# Fitting an antibody to an acidic surface of a DUF2283 protein

How can an antibody cover a surface crowded with carboxylates? Acidic groups are costly to take out of water unless they gain a polar partner, while the hydrophobic patches between them call for close packing. This site, made largely of strands, poses both problems. It belongs to a DUF2283 domain-containing protein from the SAR202 cluster, and the sequence may be just one domain.

Target: MKITYDQETDTITIRFKDVLVSESDELQEGMVADFDGEGNIVGLEIFEASKRVTQPQNLIFESKGHPVSGSAAA

Starting antibody Fv: VH: QVQLQQSGTELKKPGASVKISCKATGYTITIFSMEWIKQRPGHGLEWIGEIDPEDDETNYNENFKGKATFTANTSSNTVYMQLSSLTSEDSAVYYCARILGGGHIIYWGQGTLVTVSA VL: DIVMTQSQKFMSTSVGDRVSVTCKASQNVGYYLAWYQEKPGQSPKTLIYSIKQRASGVPDRFTGSASGTDFTLTITNVQSEDLAEYFCQQTVQYPRTFGGGTKLEIK

Folding the sequences together gives this model.
């Protein structure tokens, strides 16, 4: 998964998968979702990101849910 | 302020090669891919291909495979295109252009005129 | 390859007018459609990307819209500095093809 923020255009781009985009749809003003040929979301563009997300230059990624001894709480 | 500065005008004979440079200022070239575009006088714009300077991954228009070769030098923040086996049909203005992560061109270089004549 | 067609090669208008430059894609390109302006003696400049997003410094009299695979660049209150050639481009897939261009002349 690749996420970029371009400060000059104030745009966040998210690639969930590195596959061809077959269709796009604007989910709401300034948020465009990309889909593959099977209808799966493969990307997202967020325009005017500073007005739509908190701190677009700051990404916090936390990998949680490593269960101990095979816990289903994962 | 992003700027793409291309090398100057090239005068070449048929059969020669040329290497055009595109030096970026205002950003580090490994962040976004760079594209190359051809414009012949009286013609429109033709997409040649792109390079991702992060890993040197290239994508070429089929019409330019074997003609154009892209390289990058991250230490000089510069992308290059080499055109081989020049013919008069290679006489054109060539642009480098930087894209967003979504593939849209945002910045254009000033262009490099290549003239091929006997 | 996706073919981008700009059926009008030349358009003529007057200062203060409203004009529309059209572009048709041969297949669905989603939101991956951009418009460029090339003024005489200058390199191309990005006007609009993602159908309707204006690039930095582009006046709001330039707007982009779409209906299916038909795309429109609309210029309201045309100014003398809008004398240029306008190109569309799809960026959804390789090769990222351009339209043939539309030259706008100002009377």
């Amino acid at each position: 998964m690749k996420i970029t923020y371009d400060q000059e255009t104030d745009t966040i781009t998210i690639r969930f998968k590195d596959v061809l985009v077959s269709e796009s749809d604007e989910l709401q003003e300034g948020m465009v979702a990309d889909f593959d040929g099977e209808g799966n979301i493969v990307g997202l563009e967020i325009f005017e990101a500073s007005k739509r997300v908190t701190q677009p230059q700051n990404l916090i990624f936390e990998s949680k849910g490593h269960p101990v001894s095979g816990s289903a709480a994962a | 302020q992003v700027q793409l500065q291309q090398s100057g005008t090239e005068l070449k004979k048929p059969g020669a090669s040329v290497k055009i440079s595109c030096k970026a200022t205002g950003y580090t070239i490994t962040i976004f891919s760079m594209e190359w575009i051809k414009q012949r006088p009286g013609h429109g714009l033709e997409w040649i291909g792109e390079i991702d300077p992060e890993d040197d991954e290239t994508n070429y228009n089929e019409n330019f495979k074997g003609k154009a070769t892209f390289t990058a030098n991250t230490s000089s923040n510069t992308v290059y295109m080499q055109l081989s086996s020049l013919t008069s049909e290679d006489s054109a203005v060539y642009y480098c252009a930087r894209i967003l992560g979504g593939g849209h061109i945002i910045y254009w270089g000033q262009g490099t005129l290549v003239t091929v004549s006997a | 390859d996706i073919v981008m067609t700009q059926s009008q090669k030349f358009m003529s208008t007057s200062v203060g007018d409203r004009v529309s430059v059209t572009c048709k894609a041969s297949q669905n390109v989603g939101y991956y459609l951009a418009w460029y302006q090339e003024k005489p003696g200058q390199s191309p400049k990005t006007l609009i990307y993602s159908i309707k997003q204006r690039a930095s410094g582009v006046p709001d009299r330039f707007t982009g819209s779409a209906s299916g695979t038909d795309f429109t660049l609309t210029i309201t209150n045309v100014q003398s500095e809008d004398l240029a050639e306008y190109f569309c481009q799809q960026t959804v897939q390789y090769p990222r093809t351009f339209g043939g261009g539309t030259k706008l002349e100002i009377k």

H: and L: mark heavy- and light-chain residues, numbered sequentially along each chain, and unprefixed residues belong to the target. Every structure and effect on binding described here comes from computation, not experiment. Each step mutates the best design so far and is compared with it.

## Step 1: H:Y107L/L:Y49V

Problem: H:Tyr107 in CDR-H3 hydrogen-bonds to Glu8, and framework residue L:Tyr49 packs against Thr9 and Phe47. Can aliphatic side chains replace both?

Solution: Predicted binding is reduced, and the starting design stays. The variant has no reliable placement. Leucine cannot hydrogen-bond through its side chain, and valine may be too short to reach Phe47.

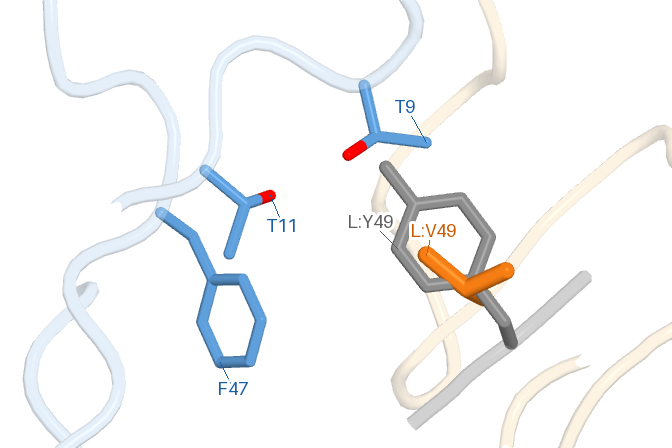
L:Y49V near Thr9, Thr11 and Phe47, with the old side chain gray, the new one orange and target residues blue. These views use one predicted model apiece and draw its polar contacts as dashes; the description keeps to bonds found in a majority of the models.

## Step 2: H:R98N/H:G102S

Problem: In CDR-H3, H:Arg98 forms a salt bridge with Asp6, and H:Gly102 grazes Thr13. What do two small polar residues do here?

Solution: The variant ranks lower and is dropped. Its pose is uncertain, though losing the charge opposite Asp6 is a plausible cost.

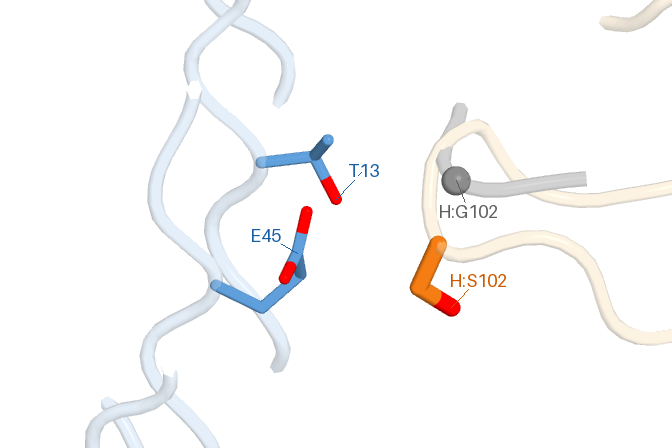
H:G102S near Thr13 and Glu45, overlaid on the earlier design's pose.

## Step 3: L:Y32H

Problem: L:Tyr32 in CDR-L1 packs against Val21 and Asp34 and hydrogen-bonds to Asp34 and Glu45. How does a smaller ring fare?

Solution: Predicted binding is improved, and the mutation is kept. Histidine retains the hydrogen bond and packing with Asp34 but gives up the other contacts. A compact polar ring may suit this acidic spot, although the contacts alone do not explain the gain.

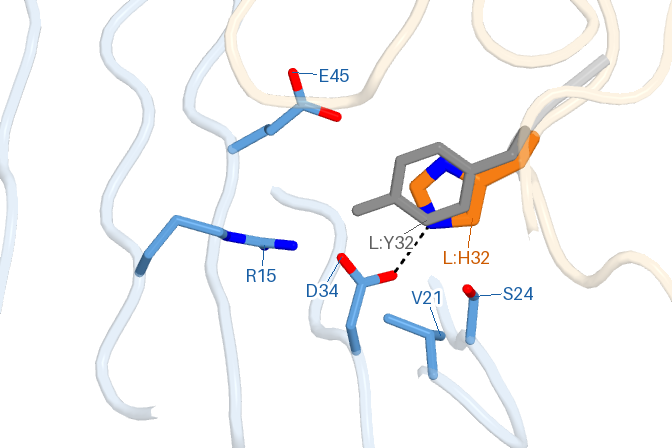
L:Y32H among Arg15, Val21, Ser24, Asp34 and Glu45.

## Step 4: H:L100I/H:I106V

Problem: In CDR-H3, H:Leu100 lies against Asp6 and Thr11, and H:Ile106 against Thr9. Does their exact shape matter?

Solution: Predicted binding is essentially unchanged, so the best design so far stands. Both replacements keep the same partners, suggesting some freedom in aliphatic shape.

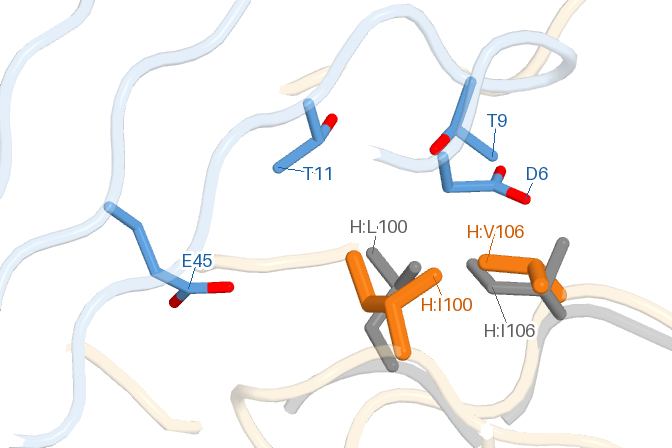
H:L100I/H:I106V beside Asp6, Thr9, Thr11 and Glu45.

## Step 5: H:G101N/L:V92A

Problem: H:Gly101 in CDR-H3 brushes Thr13 and Arg15, while L:Val92 in CDR-L3 packs against Val21. What if the first grows and the second shrinks?

Solution: Predicted binding is much weaker, and neither mutation is kept. No dependable pose emerges. Asparagine may strain the loop, or alanine may leave Val21 uncovered.

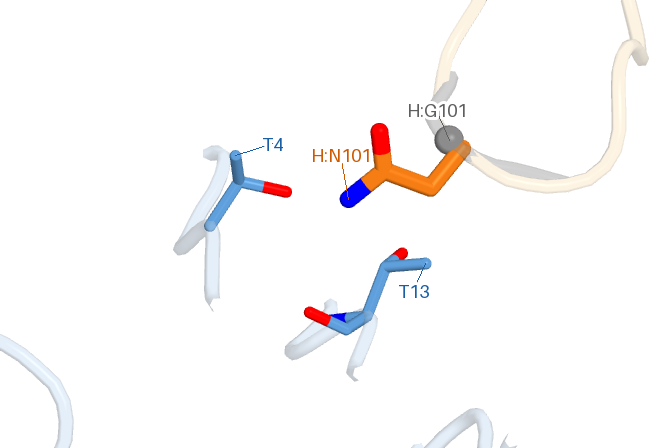
H:G101N near Thr4 and Thr13, superimposed on the earlier design's pose.

## Step 6: H:I31E/L:S50I

Problem: H:Ile31 in CDR-H1 lightly touches Lys2 and Thr4, and L:Ser50 in CDR-L2 meets Phe47. How do an acid and a larger hydrophobe fare?

Solution: The pair is predicted to destabilize the complex and is discarded. The model cannot place this variant confidently. Isoleucine might crowd Phe47, or the added negative charge might suit the acidic target poorly.

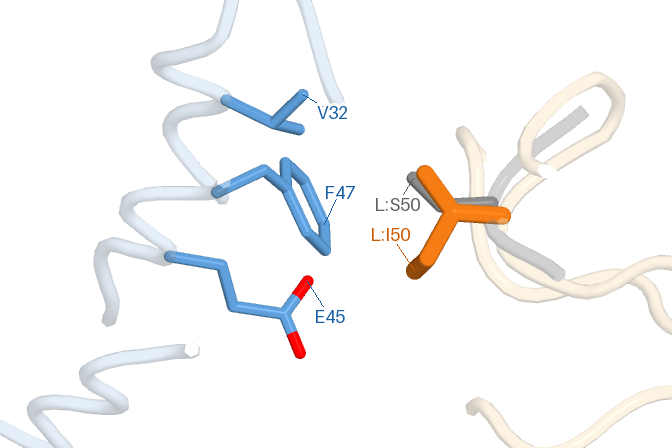
L:S50I near Val32, Glu45 and Phe47.

## Step 7: H:F32R/H:Y107Q

Problem: H:Phe32 in CDR-H1 rests on Thr4 and Asp6, and H:Tyr107 bonds to Glu8. Can flexible polar side chains replace these rings?

Solution: This design ranks lower and is set aside. Its binding geometry is unresolved. Arginine complements the nearby acids in charge but may not replace the ring's flat packing surface.

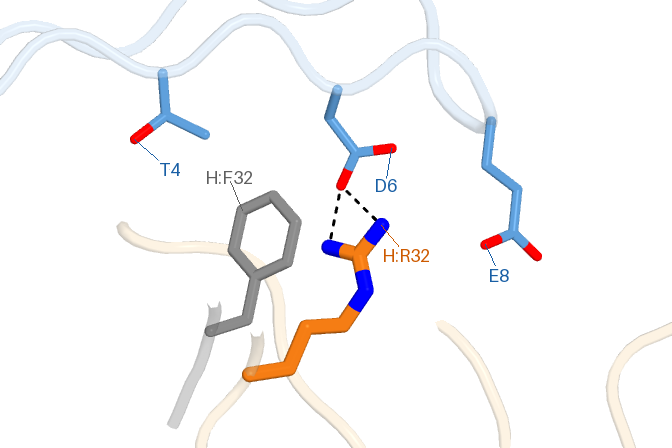
H:F32R near Thr4, Asp6 and Glu8.

## Step 8: L:H32F/L:K52Y

Problem: L:His32 hydrogen-bonds to Asp34, and L:Lys52 in CDR-L2 forms salt bridges with Glu26 and Glu29. What happens with phenylalanine and tyrosine?

Solution: Predicted binding is sharply reduced, so both original residues stay. There is no trustworthy pose, but three carboxylates would lose a hydrogen-bond donor or countercharge, a likely penalty.

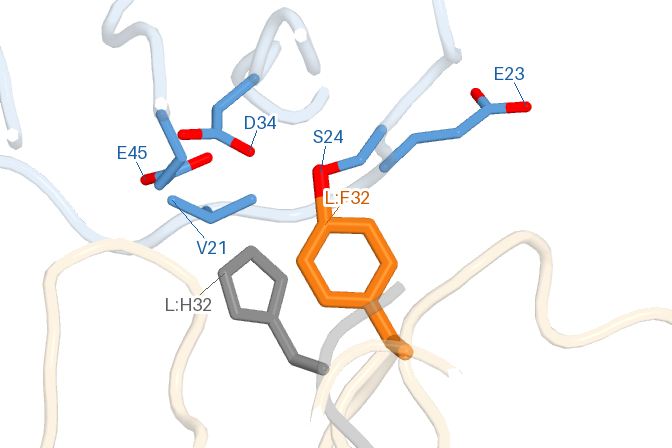
L:H32F among Val21, Glu23, Ser24, Asp34 and Glu45.

## Step 9: L:G30R/L:Y49R

Problem: L:Gly30 in CDR-L1 skims Ser24, and L:Tyr49 packs against Phe47. How does this acidic target receive two arginines?

Solution: The variant ranks far lower and is dropped. Its placement is unclear. Position 49 faces a hydrophobic ring, so complementing the target's overall charge probably cannot make up for a local mismatch.

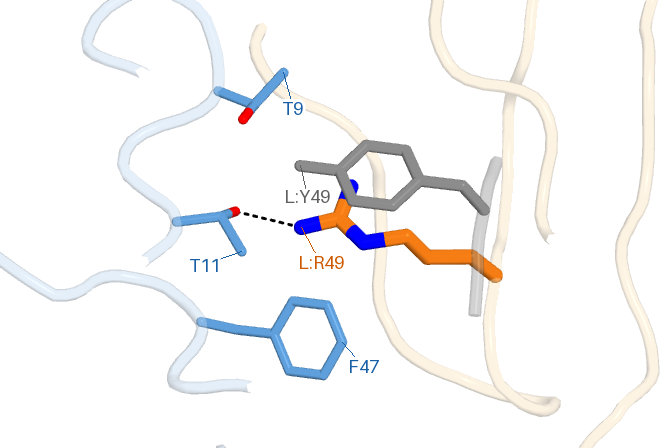
L:Y49R near Thr9, Thr11 and Phe47.

## Step 10: H:Y107N/L:Y49F

Problem: H:Tyr107 packs against and hydrogen-bonds to Glu8, and L:Tyr49 contacts Phe47. What follows from shortening one and removing the other's hydroxyl?

Solution: Predicted binding is much stronger, and both mutations carry forward. H:Asn107 keeps the Glu8 hydrogen bond, L:Phe49 packs against both Thr9 and Phe47, and H:Arg98 gains a salt bridge with Glu8. The short amide may let Glu8 approach the arginine, while phenylalanine suits a nonpolar neighbor. Their separate contributions are unknown.

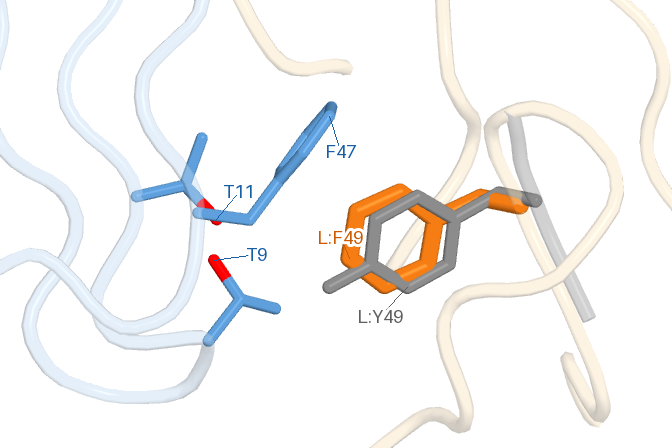
L:Y49F beside Thr9, Thr11 and Phe47.

## Step 11: H:R98K/H:G102H

Problem: H:Arg98 now bridges Asp6 and Glu8, while H:Gly102 sits at the fringe of Thr13 and Glu45. What do lysine and histidine bring?

Solution: Predicted binding is greatly reduced, and the pair is rejected. Lysine reaches only Asp6. H:His102 hydrogen-bonds to Arg15 and Asp34, but L:His32 stops packing against Asp34, and a salt bridge between H:Asp52 and Lys2 disappears. The new contacts apparently fail to repay these losses.

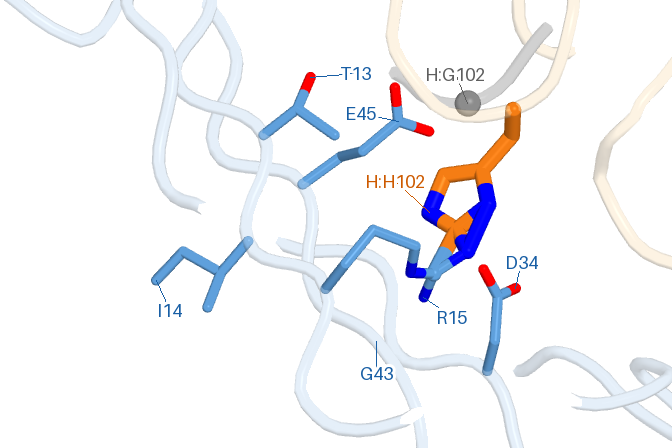
H:G102H among Thr13, Arg15, Asp34 and Glu45.

## Step 12: H:T30S/L:Y31D

Problem: H:Thr30 in CDR-H1 grazes Lys2. L:Tyr31 in CDR-L1 covers Ser24, Asp25, Glu26 and Val32, with a backbone hydrogen bond to Ser24. Can smaller residues serve?

Solution: This variant ranks far lower and is not kept. H:Ser30 still grazes Lys2. L:Asp31 retains the backbone bond but packs only against Val32 and brings negative charge close to Glu26. Repulsion and lost packing are the likely causes.

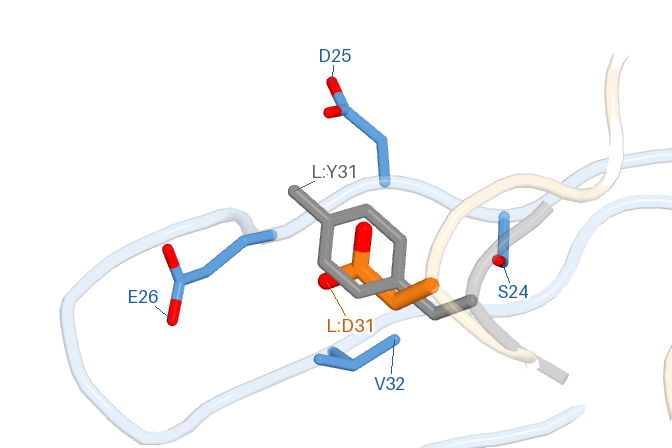
L:Y31D beside Ser24, Asp25, Glu26 and Val32.

## Step 13: L:Y31F/L:V92I

Problem: L:Tyr31 lies across Ser24, Asp25, Glu26 and Val32, and L:Val92 touches Val21. What if both become more hydrophobic?

Solution: The pair is predicted to stabilize the complex and carries forward. L:Phe31 keeps the backbone bond and all packing except with Ser24, so the hydroxyl appears dispensable. L:Ile92 may cover Val21 more fully. The gain comes despite loss of the salt bridge between H:Asp52 and Lys2.

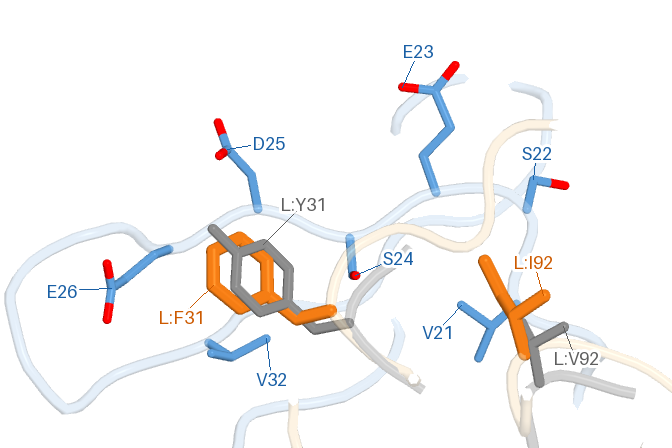
L:Y31F/L:V92I near Val21, Ser24, Asp25, Glu26 and Val32.

## Step 14: L:N28G/L:S56H

Problem: L:Asn28 in CDR-L1 has only slight contact with Glu23, as does L:Ser56 in CDR-L2 with Glu8. Do these positions matter?

Solution: Predicted binding is about the same, and neither mutation is adopted. Glycine makes no consistent contact and histidine only brushes Glu8, so both positions seem peripheral.

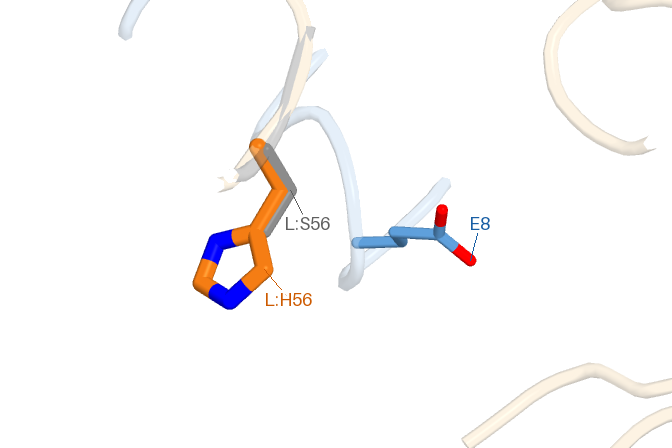
L:S56H near Glu8.

## Step 15: H:F32L/H:G101N

Problem: H:Phe32 packs against Thr4 and Asp6, and H:Gly101 skims Thr13 and Arg15. How do leucine and asparagine compare?

Solution: Predicted binding is far weaker, and the pair is discarded. Leucine touches only Thr4. Asparagine packs against Thr13 and hydrogen-bonds to Arg15, but H:Glu54 loses its salt bridge with Lys2 and H:His104 its hydrogen bond to Glu45. The heavy-chain loops may have shifted. Both variants containing H:G101N rank far lower, though neither isolates it.

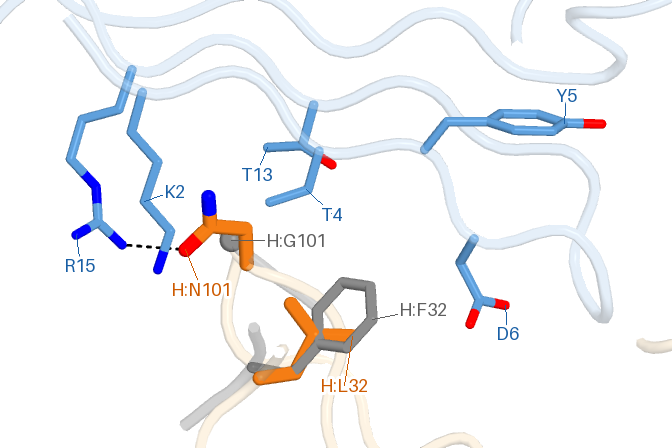
H:F32L/H:G101N near Lys2, Thr4, Asp6, Thr13 and Arg15.

## Step 16: H:R98Y/L:G30S

Problem: H:Arg98 pairs with Asp6 and Glu8, and L:Gly30 just reaches Ser24. Can two hydroxyl-bearing residues take over?

Solution: The pair is predicted to destabilize the complex severely and is dropped. No convincing pose is found. Tyrosine cannot form salt bridges with the two acids, which probably accounts for some of the loss.

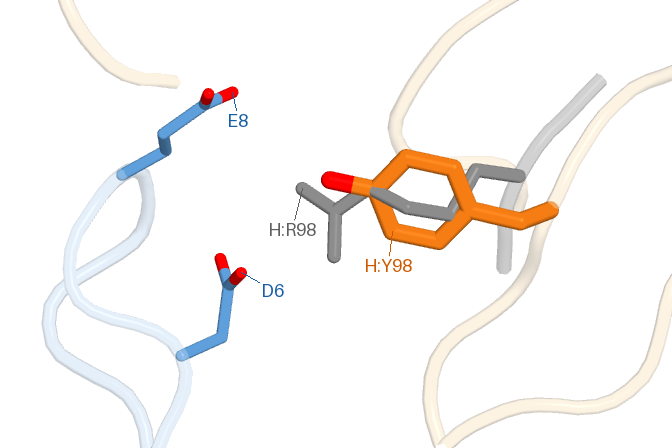
H:R98Y near Asp6 and Glu8.

## Step 17: H:D52I/L:I92V

Problem: H:Asp52 in CDR-H2 now only grazes Lys2, and L:Ile92 packs against Val21. What comes of removing the acid and restoring valine?

Solution: The variant ranks lower and is not adopted. H:Ile52 has no stable target contact, while valine still meets Val21. Thinner packing or lost attraction to Lys2 could be responsible.

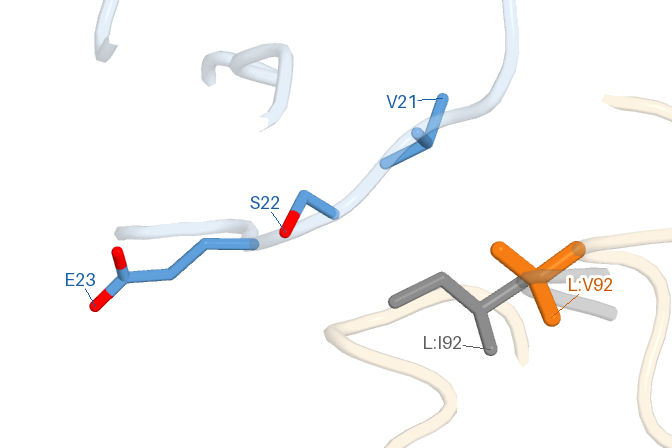
L:I92V beside Val21, Ser22 and Glu23.

## The resulting design

The best design overall comes from step 13 and carries H:Y107N/L:Y31F/L:Y32H/L:Y49F/L:V92I. Its predicted binding is much stronger than that of the starting design, with moderate confidence in the modelled interface.

Final sequence: VH: QVQLQQSGTELKKPGASVKISCKATGYTITIFSMEWIKQRPGHGLEWIGEIDPEDDETNYNENFKGKATFTANTSSNTVYMQLSSLTSEDSAVYYCARILGGGHIINWGQGTLVTVSA VL: DIVMTQSQKFMSTSVGDRVSVTCKASQNVGFHLAWYQEKPGQSPKTLIFSIKQRASGVPDRFTGSASGTDFTLTITNVQSEDLAEYFCQQTIQYPRTFGGGTKLEIK

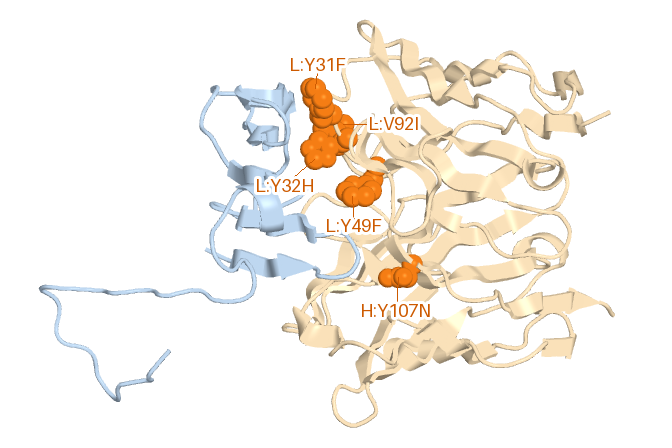
The whole final complex, with the target pale blue, the binder pale orange and side chains that differ from the start as orange spheres.

## What this target wants from a binder

The predictions favor well-placed partners for the acids: H:Arg98 spanning Asp6 and Glu8, a short amide at H:107 bonding to Glu8, L:His32 at Asp34, H:His104 at Glu45, and L:Lys52 between Glu26 and Glu29. H:Glu54 supplies the opposite pairing with Lys2.

For packing, they favor phenylalanine at H:32 over Thr4 and Asp6, at L:31 over Asp25, Glu26 and Val32, and at L:49 against Thr9 and Phe47. Isoleucine at L:92 covers Val21, and H:100 and H:106 tolerate modest aliphatic changes.

They disfavor replacing H:Arg98, trading those rings for charged or aliphatic residues, placing an acid beside Glu26, and enlarging L:Ser50 or the glycines at H:101, H:102 and L:30. Only L:Y32H is tested alone, so the other preferences are inferred from paired mutations and modelled contacts.